# Grease Ringed by Charge: An Antibody Fv on a HicA Toxin

A protein surface that is part oil and part salt poses a double problem. The site here, built from helices and the loops beside them, offers leucine, valine, isoleucine, proline and tryptophan side chains that favor nonpolar cover. Around them lie aspartates, a glutamate, a lysine and an arginine, which penalize a binder that buries them without a suitable partner. A good binder has to satisfy both at once.

The target is a bacterial HicA family toxin from a type II toxin-antitoxin system; the sequence shown may be one domain of it. The binder is an antibody Fv, a VH paired with a VL. All structures and all binding outcomes below are computed, and none has been measured. Residues are numbered sequentially along each chain as shown.

Target, HicA family toxin: MRRNQLDWRLDDLKAIARALGIDWDQDGTSHCVFRQPGKNHVTVPGKRPIKPRYVRDFLALVDAVKGE

Starting Fv, VH and VL: VH: QVQLPESGPRLVKPSETLSLTCSVSGESITNKDYSWTWIRQHPGKGLEWIGNIYYSGRANYSPSLKTRLTISIDTSKNQFYLRLNSATAADTAVYYCARTWESLVKPLFGEIEKDVWGQGTTVTVSS VL: DIVMTQSPLSLPVTPGEPASISCRSSQSLLLAPGLTLLDWYLQKPGQSPQLLIYLASRRASGVPDRFSGSGSGTYFTLKISRVEAEDVGVYYCMQSLQAPYTFGQGTKVEIK

Predicted starting complex, target first:
């Protein structure tokens, strides 16, 4: 069952993070760690396309930041 | 079963402050999935977003109203408020409060619950 | 501000026939794949607005399947496959990509 049309790339996440002031570090091409003070980190593998679980984790961080 | 009745004076004199209360019942105003929104509708016109507030107290305002506008929240009373200073006849409208879905996760990966609006209250700004 | 433009502004319909309303945004509403932040609302006569469609194409809970939304980027369509008498009212598109959130002018649907 598909609830959405996911073809997410790491650059999509970074663009959203940049717009919201969410910091991130990337270990070469392996993983990207998104950080916000007071929130759990979100670690996303760099492999395209990003699996739905990681998109969900990232969007949960986005939702938390928007509510702050 | 969630209800959002608006309350406050229906007649406001020019230059005075328009103040409204939205009382949330049937749900806690601290639910992080939502923001709490004010929308107005001028006579015979369409809908205009005024602003919203999160339970944390963070608010966003329409730029056209920003210099006169305050939206606030009192989580202990389960209420949020609209305060619009220096009212003019152009502020005459029906004012709605609404619970709006702000989470990106549930809409993308699940079902969302129907949004909830108050019944609206007409505020007239007149001498 | 993102400007939302609806067409037509008035739509007389015959029950049982299809109806179509379009909405155009002054800039793309695509935040990311699957996240096009365009909603449709219906305000029935004498009532508060109610959500019909979110994310451009998802029906809100309890909305009949005769309503469908489509589009991405800057052009969007709401379709009613077979209009019923209870579908009369004013339809609004709204963007929630960036504050201030903005509505189209509304499309008044009425029985002719």
């Amino acid at each position: 069952m598909r609830r959405n049309q996911l073809d997410w790339r790491l650059d999509d996440l970074k663009a959203i993070a940049r717009a919201l002031g969410i910091d991130w570090d990337q270990d070469g091409t392996s993983h990207c760690v998104f950080r916000q003070p007071g929130k759990n980190h979100v670690t996303v593998p760099g492999k395209r396309p990003i699996k739905p679980r990681y998109v969900r984790d990232f969007l949960a961080l986005v939702d938390a930041v928007k509510g702050e | 079963q969630v209800q959002l009745p608006e309350s406050g004076p229906r007649l406001v004199k020019p230059s005075e402050t328009l103040s409204l209360t939205c009382s949330v019942s049937g749900e806690s105003i601290t639910n992080k999935d939502y923001s709490w929104t004010w929308i107005r509708q001028h006579p015979g016109k369409g809908l205009e977003w005024i602003g919203n507030i999160y339970y944390s107290g963070r608010a966003n305002y329409s730029p056209s109203l920003k210099t006169r506008l305050t939206i606030s929240i009192d989580t202990s009373k389960n209420q949020f408020y609209l305060r619009l200073n220096s009212a003019t006849a152009a502020d005459t409208a029906v004012y709605y409060c609404a619970r709006t879905w702000e989470s990106l996760v549930k809409p993308l990966f699940g079902e969302i619950e129907k949004d909830v609006w108050g019944q609206g209250t007409t505020v007239t700004v007149s001498s | 501000d993102i400007v939302m433009t609806q067409s037509p502004l008035s739509l007389p319909v015959t029950p049982g026939e299809p109806a179509s309303i379009s909405c155009r945004s002054s800039q793309s509403l695509l935040l990311a794949p699957g996240l096009t932040l365009l909603d449709w609302y219906l305000q029935k006569p004498g009532q508060s607005p109610q959500l019909l469609i979110y994310l451009a194409s998802r029906r809100a809970s309890g909305v009949p399947d005769r309503f469908s939304g489509s589009g991405s980027g800057t052009y969007f369509t709401l379709k009613i496959s077979r209009v019923e008498a209870e579908d009369v009212g004013v339809y609004y598109c709204m963007q929630s990509l960036q504050a201030p959130y903005t509505f189209g002018q509304g499309t008044k649907v009425e029985i002719k």

Each mutant below is compared with the parent sequence, meaning the best design so far.

## CDR-H3 over the hydrophobic patch

What happens with the VH mutation Leu108→Gln? In the parent sequence, Leu108 lies in CDR-H3 and only grazes the target's Arg3, Asn4, Leu6, Trp8, Val55 and Leu59.

Result: The mutant is predicted to bind worse, so Leu108 stays. The model gives no dependable placement for Gln108, so its new contacts cannot be read. A likely reason is that a polar side chain suits these largely nonpolar surroundings less well.

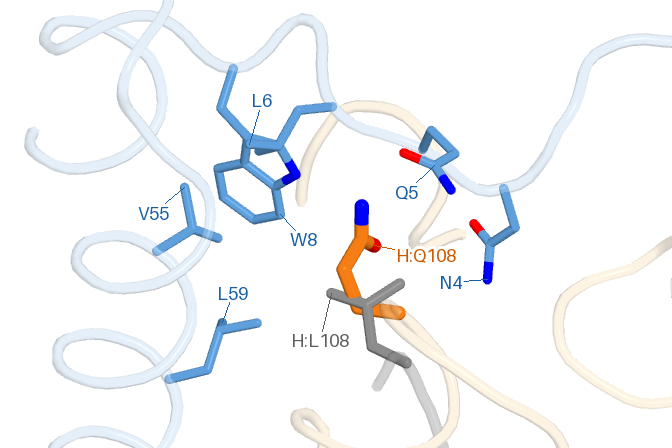
Close-up of VH Leu108→Gln, old side chain gray, new one orange, and target residues Asn4, Gln5, Leu6, Trp8, Val55 and Leu59 in blue. Only one of the repeated predictions is pictured each time, with dashes for its possible hydrogen bonds; a bond that most other predictions lack is treated as absent in the text.

Now four mutations arrive together: VH Arg58→Leu, Val105→Met and Phe109→Glu, with VL Pro33→Met. What should they do? VH Arg58 hydrogen-bonds through its side chain to the backbone of target Lys66 and lies against Glu68. Val105 covers Leu59 and Ala60, while its backbone hydrogen-bonds to Asp63. Phe109 sits among Asn4, Leu6, Pro52, Val55 and Arg56. VL Pro33 contacts Asp7, Trp8 and Asp12, with a backbone hydrogen bond to Trp8.

Result: Predicted affinity is much lower, and the parent sequence is kept. None of the four new side chains is placed reliably. Putting a charged glutamate where an aromatic ring met nonpolar residues is a plausible liability, but the mutant cannot apportion the blame.

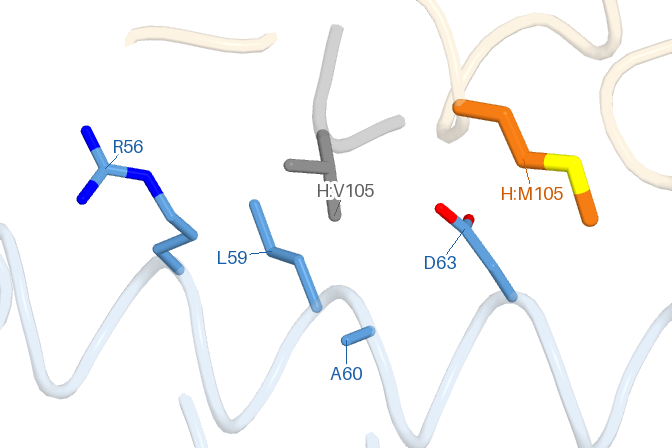
Close-up of VH Val105→Met, laid onto the earlier design's pose, with target residues Arg56, Leu59, Ala60 and Asp63.

Does the VH mutation Ser103→Asn matter? Ser103, in CDR-H3, hydrogen-bonds to the target's Asp63.

Result: The prediction puts the two about level, and the parent sequence retains Ser103. Asn103 keeps the hydrogen bond and also rests against Asp63. Both side chains are polar and can hydrogen-bond, which probably explains why so little changes.

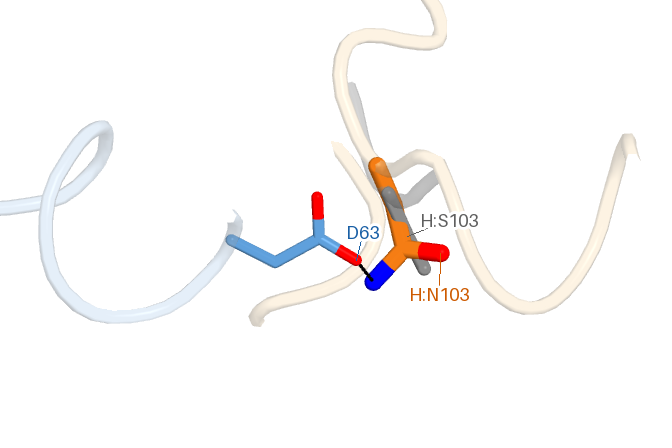
Close-up of VH Ser103→Asn beside target residue Asp63.

The next mutant combines VH Tyr54→Trp and Leu104→Phe with VL Leu30→Tyr and Gly34→Asp. How does it compare? VH Tyr54, in CDR-H2, covers target Lys66 and Gly67. Leu104, in CDR-H3, covers Leu59, and its backbone hydrogen-bonds to Asp63. In CDR-L1, Leu30 has no lasting target contact and Gly34 only brushes Gln5.

Result: This mutant comes out ahead in the prediction, and all four mutations pass into the new parent sequence. Phe104 keeps the backbone hydrogen bond and now covers Val62 and Lys66 as well as Leu59. Trp54 covers Gly67 but no longer Lys66. Tyr30 lightly meets Asp12, and Asp34 lightly meets Gln5, Leu6 and Trp8. The larger ring at position 104 may help by covering more surface, though the gain belongs to the set.

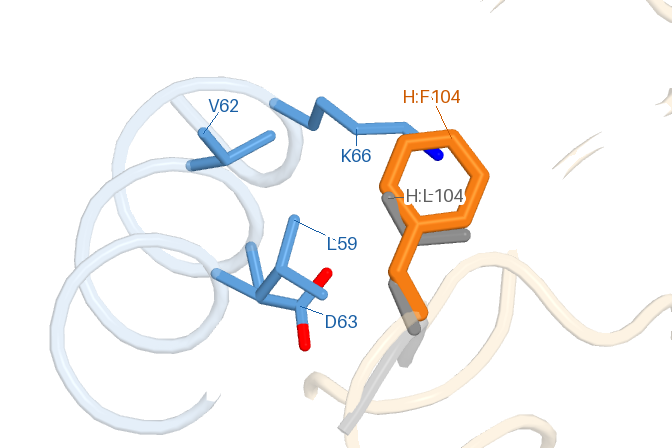
Close-up of VH Leu104→Phe with target residues Leu59, Val62, Asp63 and Lys66.

## CDR-H2 and the Lys66 to Glu68 stretch

What does the VH mutation Ser56→Tyr do? In the current parent sequence, Ser56 is a small CDR-H2 residue in light contact with target Gly67 and Glu68.

Result: The mutant is predicted to bind much worse, so Ser56 remains. Tyr56 has no trustworthy modelled position. Tyrosine is far bulkier than serine, and a shortage of room is a reasonable inference.

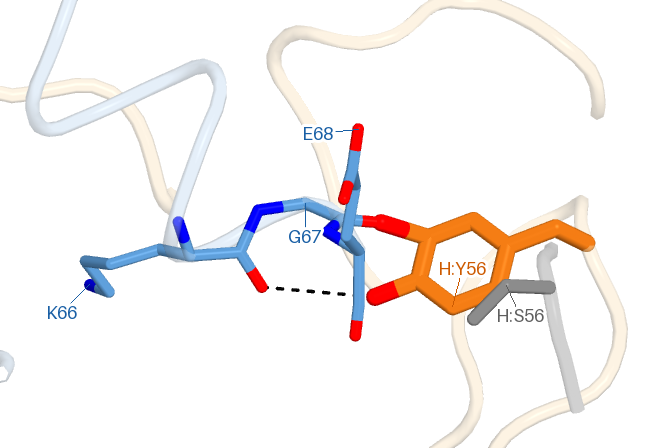
Close-up of VH Ser56→Tyr with target residues Lys66, Gly67 and Glu68.

Three VH mutations come next: Trp54→Tyr, Glu102→Gln and Gly110→Gln. Is the trade a good one? Trp54 covers target Gly67. Glu102, in CDR-H3, forms a salt bridge with Lys66 and a backbone hydrogen bond to the same residue. Gly110 has no lasting target contact.

Result: Predicted affinity is higher, and the three mutations join the parent sequence. Tyr54 again covers both Lys66 and Gly67. Gln102 keeps the backbone hydrogen bond but gives up the salt bridge, while Gln110 touches nothing steadily. The recovered Lys66 contact may contribute; the contacts do not show why losing a salt bridge is tolerated.

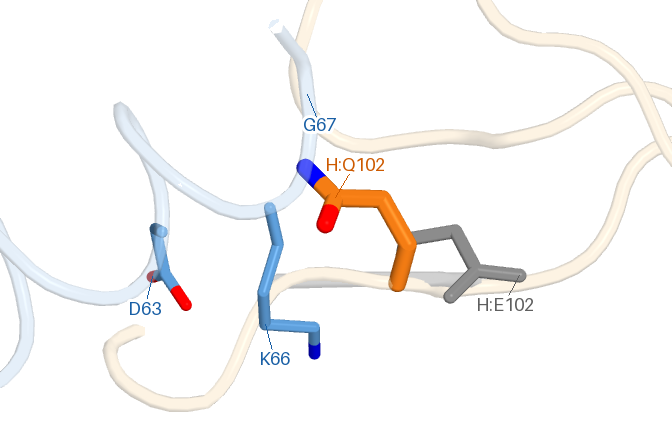
Close-up of VH Glu102→Gln with target residues Asp63, Lys66 and Gly67.

Back in CDR-H3, what if the VH mutation is Leu108→Phe? Leu108 here makes light contact with target Trp8, Val55 and Leu59.

Result: The mutant falls far behind in the prediction, and leucine is retained. Phe108 cannot be placed with confidence. Since phenylalanine is also nonpolar, its greater size is the likelier difficulty.

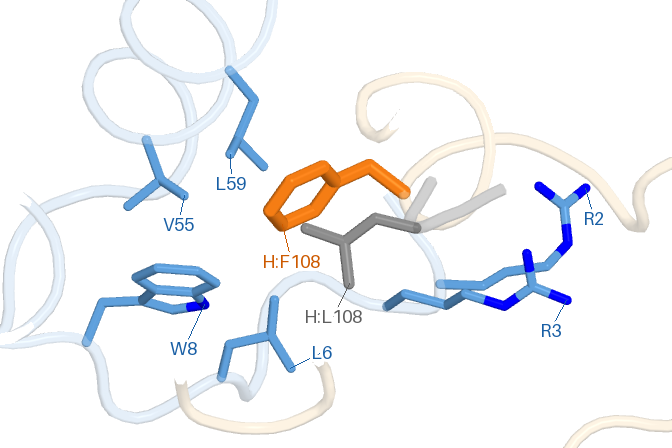
Close-up of VH Leu108→Phe with target residues Arg2, Arg3, Leu6, Trp8, Val55 and Leu59.

How does the VH mutation Arg58→Tyr fare in CDR-H2? Arg58 uses its side chain to hydrogen-bond to the backbones of target Lys66 and Glu68, and it also lies against Glu68.

Result: Predicted affinity is much lower, so the parent sequence keeps Arg58. Tyr58 still lies against Glu68, but both hydrogen bonds are gone. Elsewhere, VL Ala32 gains contact with Ile16 and VL Pro33 loses Asp7. Tyrosine also lacks arginine's positive charge, which probably suits the acidic Glu68.

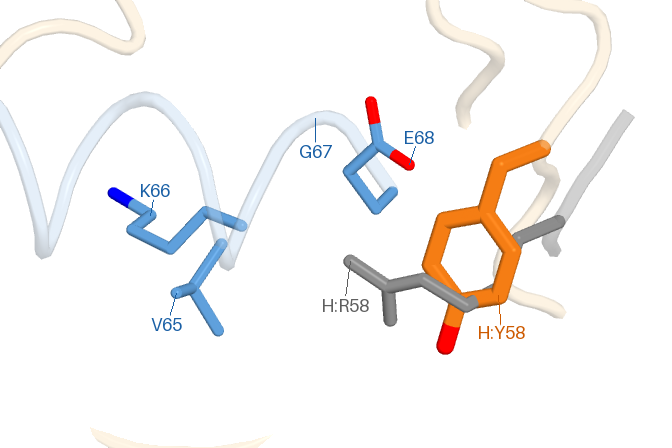
Close-up of VH Arg58→Tyr with target residues Val65, Lys66, Gly67 and Glu68.

## Aromatic and polar anchors across both chains

Consider VH Tyr54→Asp and Phe109→Trp together with VL Ala32→Val. What is the combined effect? Tyr54 covers target Lys66 and Gly67, Phe109 sits against Leu6 and Arg56, and VL Ala32 touches Trp8 from CDR-L1.

Result: The mutant is predicted to bind much worse, and nothing is carried forward. The model offers no firm position for any of the three replacements. Aspartate lacks tyrosine's ring for covering the Lys66 and Gly67 surface, a possible cost, but the three effects cannot be separated.

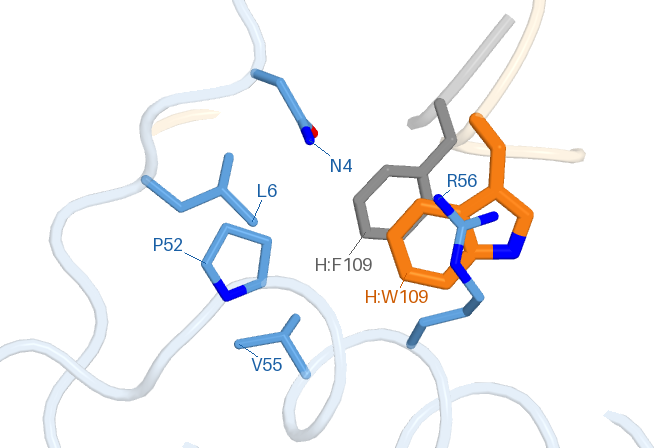
Close-up of VH Phe109→Trp, laid onto the earlier design's pose, with target residues Asn4, Leu6, Pro52, Val55 and Arg56.

What follows from VH Phe109→Gln with VL Leu31→Trp, Pro33→Tyr and Asp34→Phe? Phe109 meets target Leu6 and Arg56. In CDR-L1, Leu31 covers Ile16, Pro33 covers Asp7, Trp8 and Asp12, and Asp34 lightly touches Leu6, Asp7 and Trp8.

Result: It comes out far behind in the prediction, leaving the parent sequence unchanged. All four new side chains lack a reliable position. Three bulky aromatics entering one loop may crowd it, though the loss of Phe109 is an equally open explanation.

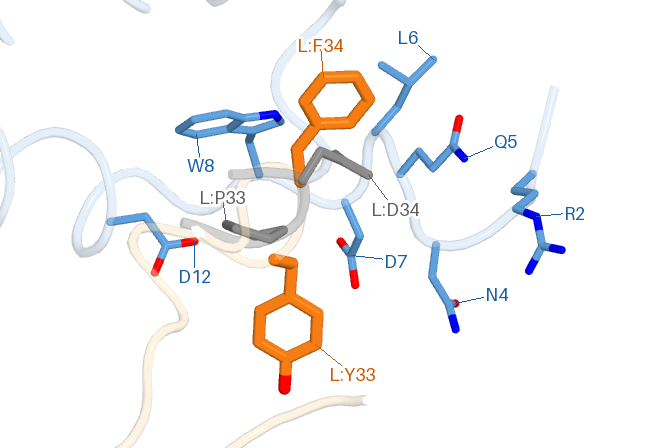
Close-up of VL Pro33→Tyr and Asp34→Phe with target residues Arg2, Asn4, Gln5, Leu6, Asp7, Trp8 and Asp12.

Can the VH mutation Ser103→Gly be absorbed? Ser103 holds its hydrogen bond to target Asp63.

Result: The predicted loss of affinity is large, and serine stays. The modelled position of Gly103 is too uncertain to interpret. Glycine has no side chain to hydrogen-bond to Asp63, which likely accounts for at least part of the drop.

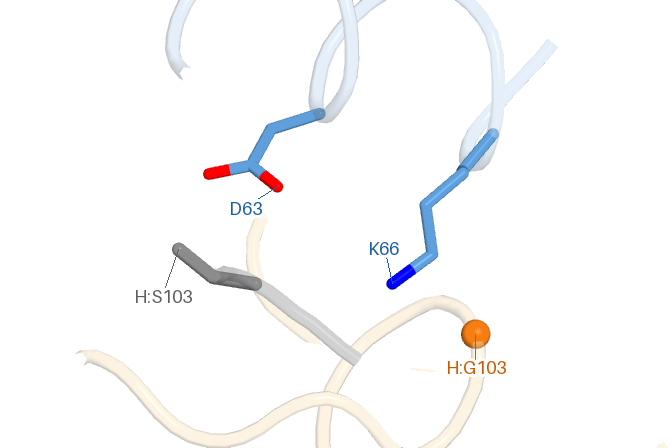
Close-up of VH Ser103→Gly, laid onto the earlier design's pose, with target residues Asp63 and Lys66.

Another set pairs VH Tyr54→Pro, Phe104→Leu and Phe109→Met with VL Arg58→Phe. Where does it land? Tyr54 covers target Lys66 and Gly67. Phe104 covers Leu59, Val62 and Lys66 and makes a backbone hydrogen bond to Asp63. Phe109 meets Leu6 and Arg56, while VL Arg58, in CDR-L2, has no lasting target contact.

Result: This mutant is predicted to bind far worse, and the parent sequence stands. No replacement is confidently positioned. All three VH mutations remove an aromatic ring from the interface, a plausible shared weakness that this set cannot prove.

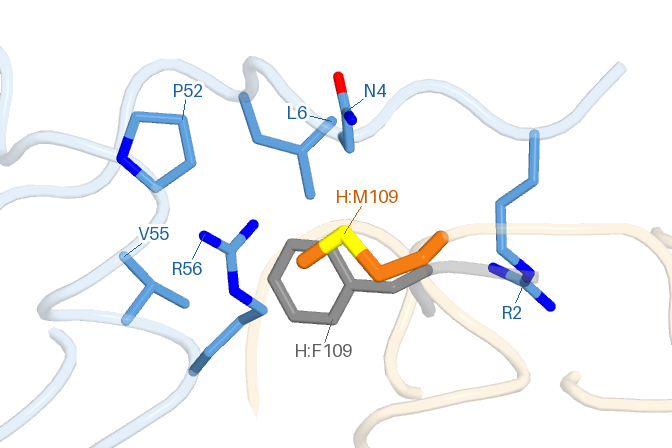
Close-up of VH Phe109→Met with target residues Arg2, Asn4, Leu6, Pro52, Val55 and Arg56.

## The CDR-H3 tip

What can the VH mutation Pro107→Lys do? Pro107 has no lasting contact with the target.

Result: The mutant comes out far ahead in the prediction, and Lys107 enters the parent sequence. Lys107 makes no steady target contact either. The one recorded gain is elsewhere: the side chain of VH Gln102 now hydrogen-bonds to target Lys66. That may help, but the contacts do not explain so large an effect.

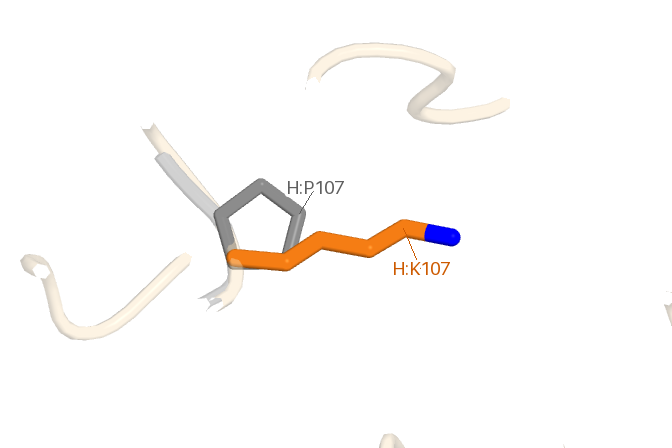
Close-up of VH Pro107→Lys, with no target residue close enough to be drawn.

## CDR-L1 around Trp8

Is the VL mutation Pro33→Val a fair exchange? Pro33 covers target Asp7, Trp8 and Asp12, and its backbone hydrogen-bonds to Trp8.

Result: Predicted affinity is lower, so proline is kept. Val33 preserves the backbone hydrogen bond and the contacts with Asp7 and Trp8 but loses Asp12. Both residues are nonpolar, so the reduced contact is the more likely cause.

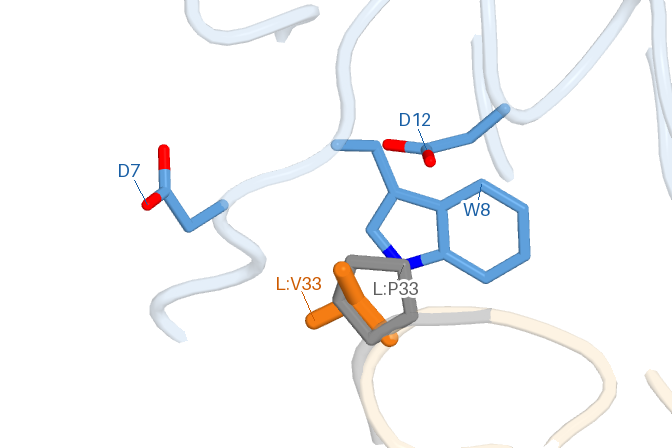
Close-up of VL Pro33→Val with target residues Asp7, Trp8 and Asp12.

What of VH Tyr54→Gln and Ser56→Ala alongside VL Leu35→Ile? Tyr54 covers target Lys66 and Gly67, the Ser56 side chain hydrogen-bonds to the backbone of Gly67, and VL Leu35 covers Trp8 and Leu59.

Result: The mutant comes out behind in the prediction and is set aside. Gln54 keeps only Gly67, Ala56 merely skims it, and Ile35 retains both its contacts. VH Gln102 loses both hydrogen bonds to Lys66, and VL Pro33 loses Asp7. Alanine cannot replace serine's side-chain hydrogen bond, one probable contributor among several.

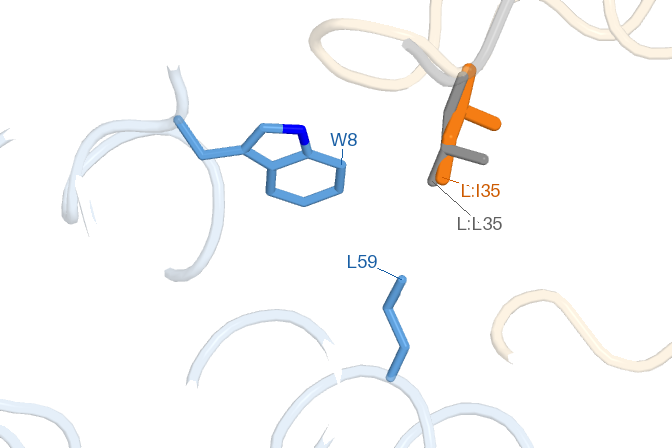
Close-up of VL Leu35→Ile with target residues Trp8 and Leu59.

How do VH Trp101→Asn and Phe104→Leu combine with VL Pro33→Val and Leu35→Ile? Trp101 has no lasting target contact. Phe104 covers target Leu59, Val62 and Lys66, with its backbone hydrogen-bonded to Asp63. VL Pro33 meets Asp7, Trp8 and Asp12 and hydrogen-bonds through its backbone to Trp8; Leu35 covers Trp8 and Leu59.

Result: Predicted affinity is much lower, and the parent sequence is unchanged. Leu104 keeps Leu59 and the backbone hydrogen bond but loses Val62 and Lys66. Val33 touches Leu6, Trp8 and Asp12 without the hydrogen bond, Ile35 keeps only Trp8, and Asn101 still touches nothing steadily. VH Gln102 loses its side-chain hydrogen bond to Lys66, and VH Phe109 exchanges Leu6 for Met1. VL Ala32 gains Ile16. The smaller side chain at 104 plausibly covers less, but the cause is shared.

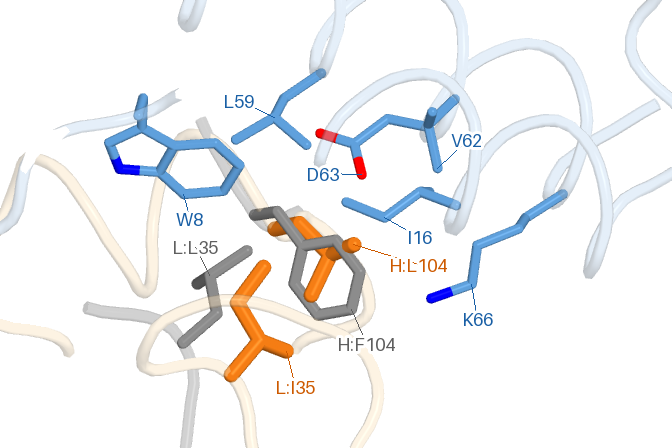
Close-up of VH Phe104→Leu and VL Leu35→Ile with target residues Trp8, Ile16, Leu59, Val62, Asp63 and Lys66.

Finally, what do VH Ser56→Val and Ser103→Ala do with VL Asp34→Ser and Leu35→Phe? Ser56 hydrogen-bonds to the backbone of target Gly67, and Ser103 to Asp63. VL Asp34 lightly touches Leu6, Asp7 and Trp8, while Leu35 covers Trp8 and Leu59.

Result: The mutant is predicted to bind much worse, and the parent sequence remains. The four replacements have no settled positions in the model. Valine and alanine cannot make the side-chain hydrogen bonds of the two serines, a likely but unisolated cost.

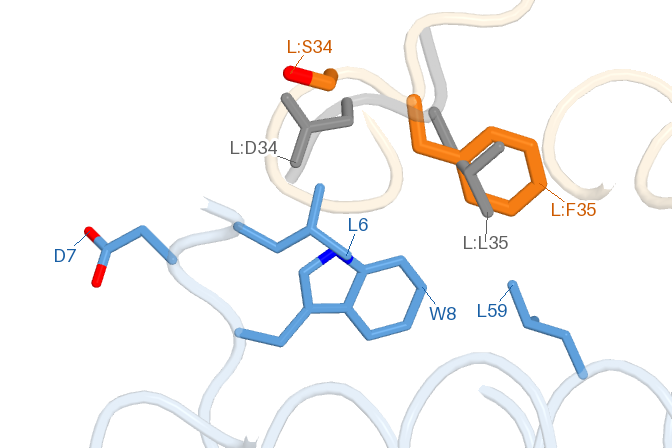
Close-up of VL Leu35→Phe and Asp34→Ser, laid onto the earlier design's pose, with target residues Leu6, Asp7, Trp8 and Leu59.

## The assembled interface and its lessons

The overall best is the parent sequence carrying Lys107, predicted to bind far better than the starting Fv. It differs by VH Glu102→Gln, Leu104→Phe, Pro107→Lys and Gly110→Gln, and by VL Leu30→Tyr and Gly34→Asp.

Final Fv, VH and VL: VH: QVQLPESGPRLVKPSETLSLTCSVSGESITNKDYSWTWIRQHPGKGLEWIGNIYYSGRANYSPSLKTRLTISIDTSKNQFYLRLNSATAADTAVYYCARTWQSFVKKLFQEIEKDVWGQGTTVTVSS VL: DIVMTQSPLSLPVTPGEPASISCRSSQSLYLAPDLTLLDWYLQKPGQSPQLLIYLASRRASGVPDRFSGSGSGTYFTLKISRVEAEDVGVYYCMQSLQAPYTFGQGTKVEIK

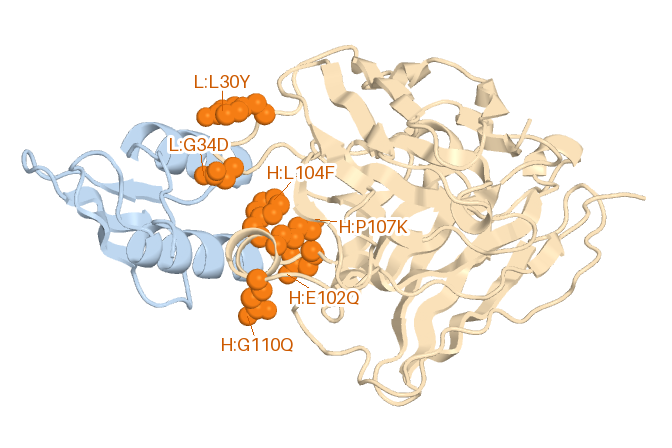
The whole final complex, target pale blue and binder pale orange, with side chains that differ from the start as orange spheres.

On the target's nonpolar surface, the predictions favor well-sized nonpolar side chains in CDR-H3. Leucine at VH 108 is the clearest case, since glutamine and the larger phenylalanine each fall behind alone. Phenylalanine looks best at 104 and 109, but every mutation there comes in company, so the support is weaker. Val105 covers Leu59 and Ala60, though its only replacement is also tested within a set.

Near Asp63, position 103 wants a small polar side chain: serine and asparagine are about equal, while glycine is much worse. Along Lys66 to Glu68, the predictions favor Arg58 and a small, hydrogen-bonding Ser56, and bulky tyrosine is best avoided at either position. Tyr54 appears useful for covering Lys66 and Gly67, but its replacements are never tested alone. Gln102 serves without a salt bridge, again on grouped evidence. Lys107 brings a large predicted gain by itself, a reminder that a residue without target contacts can still matter.

From VL, Leu31, Ala32, Pro33 and Leu35 supply compact nonpolar cover around Ile16 and Trp8. Only Pro33 has a replacement tested alone, and valine there is worse. For the others, caution about bulkier or reshaped side chains is sensible but unproven.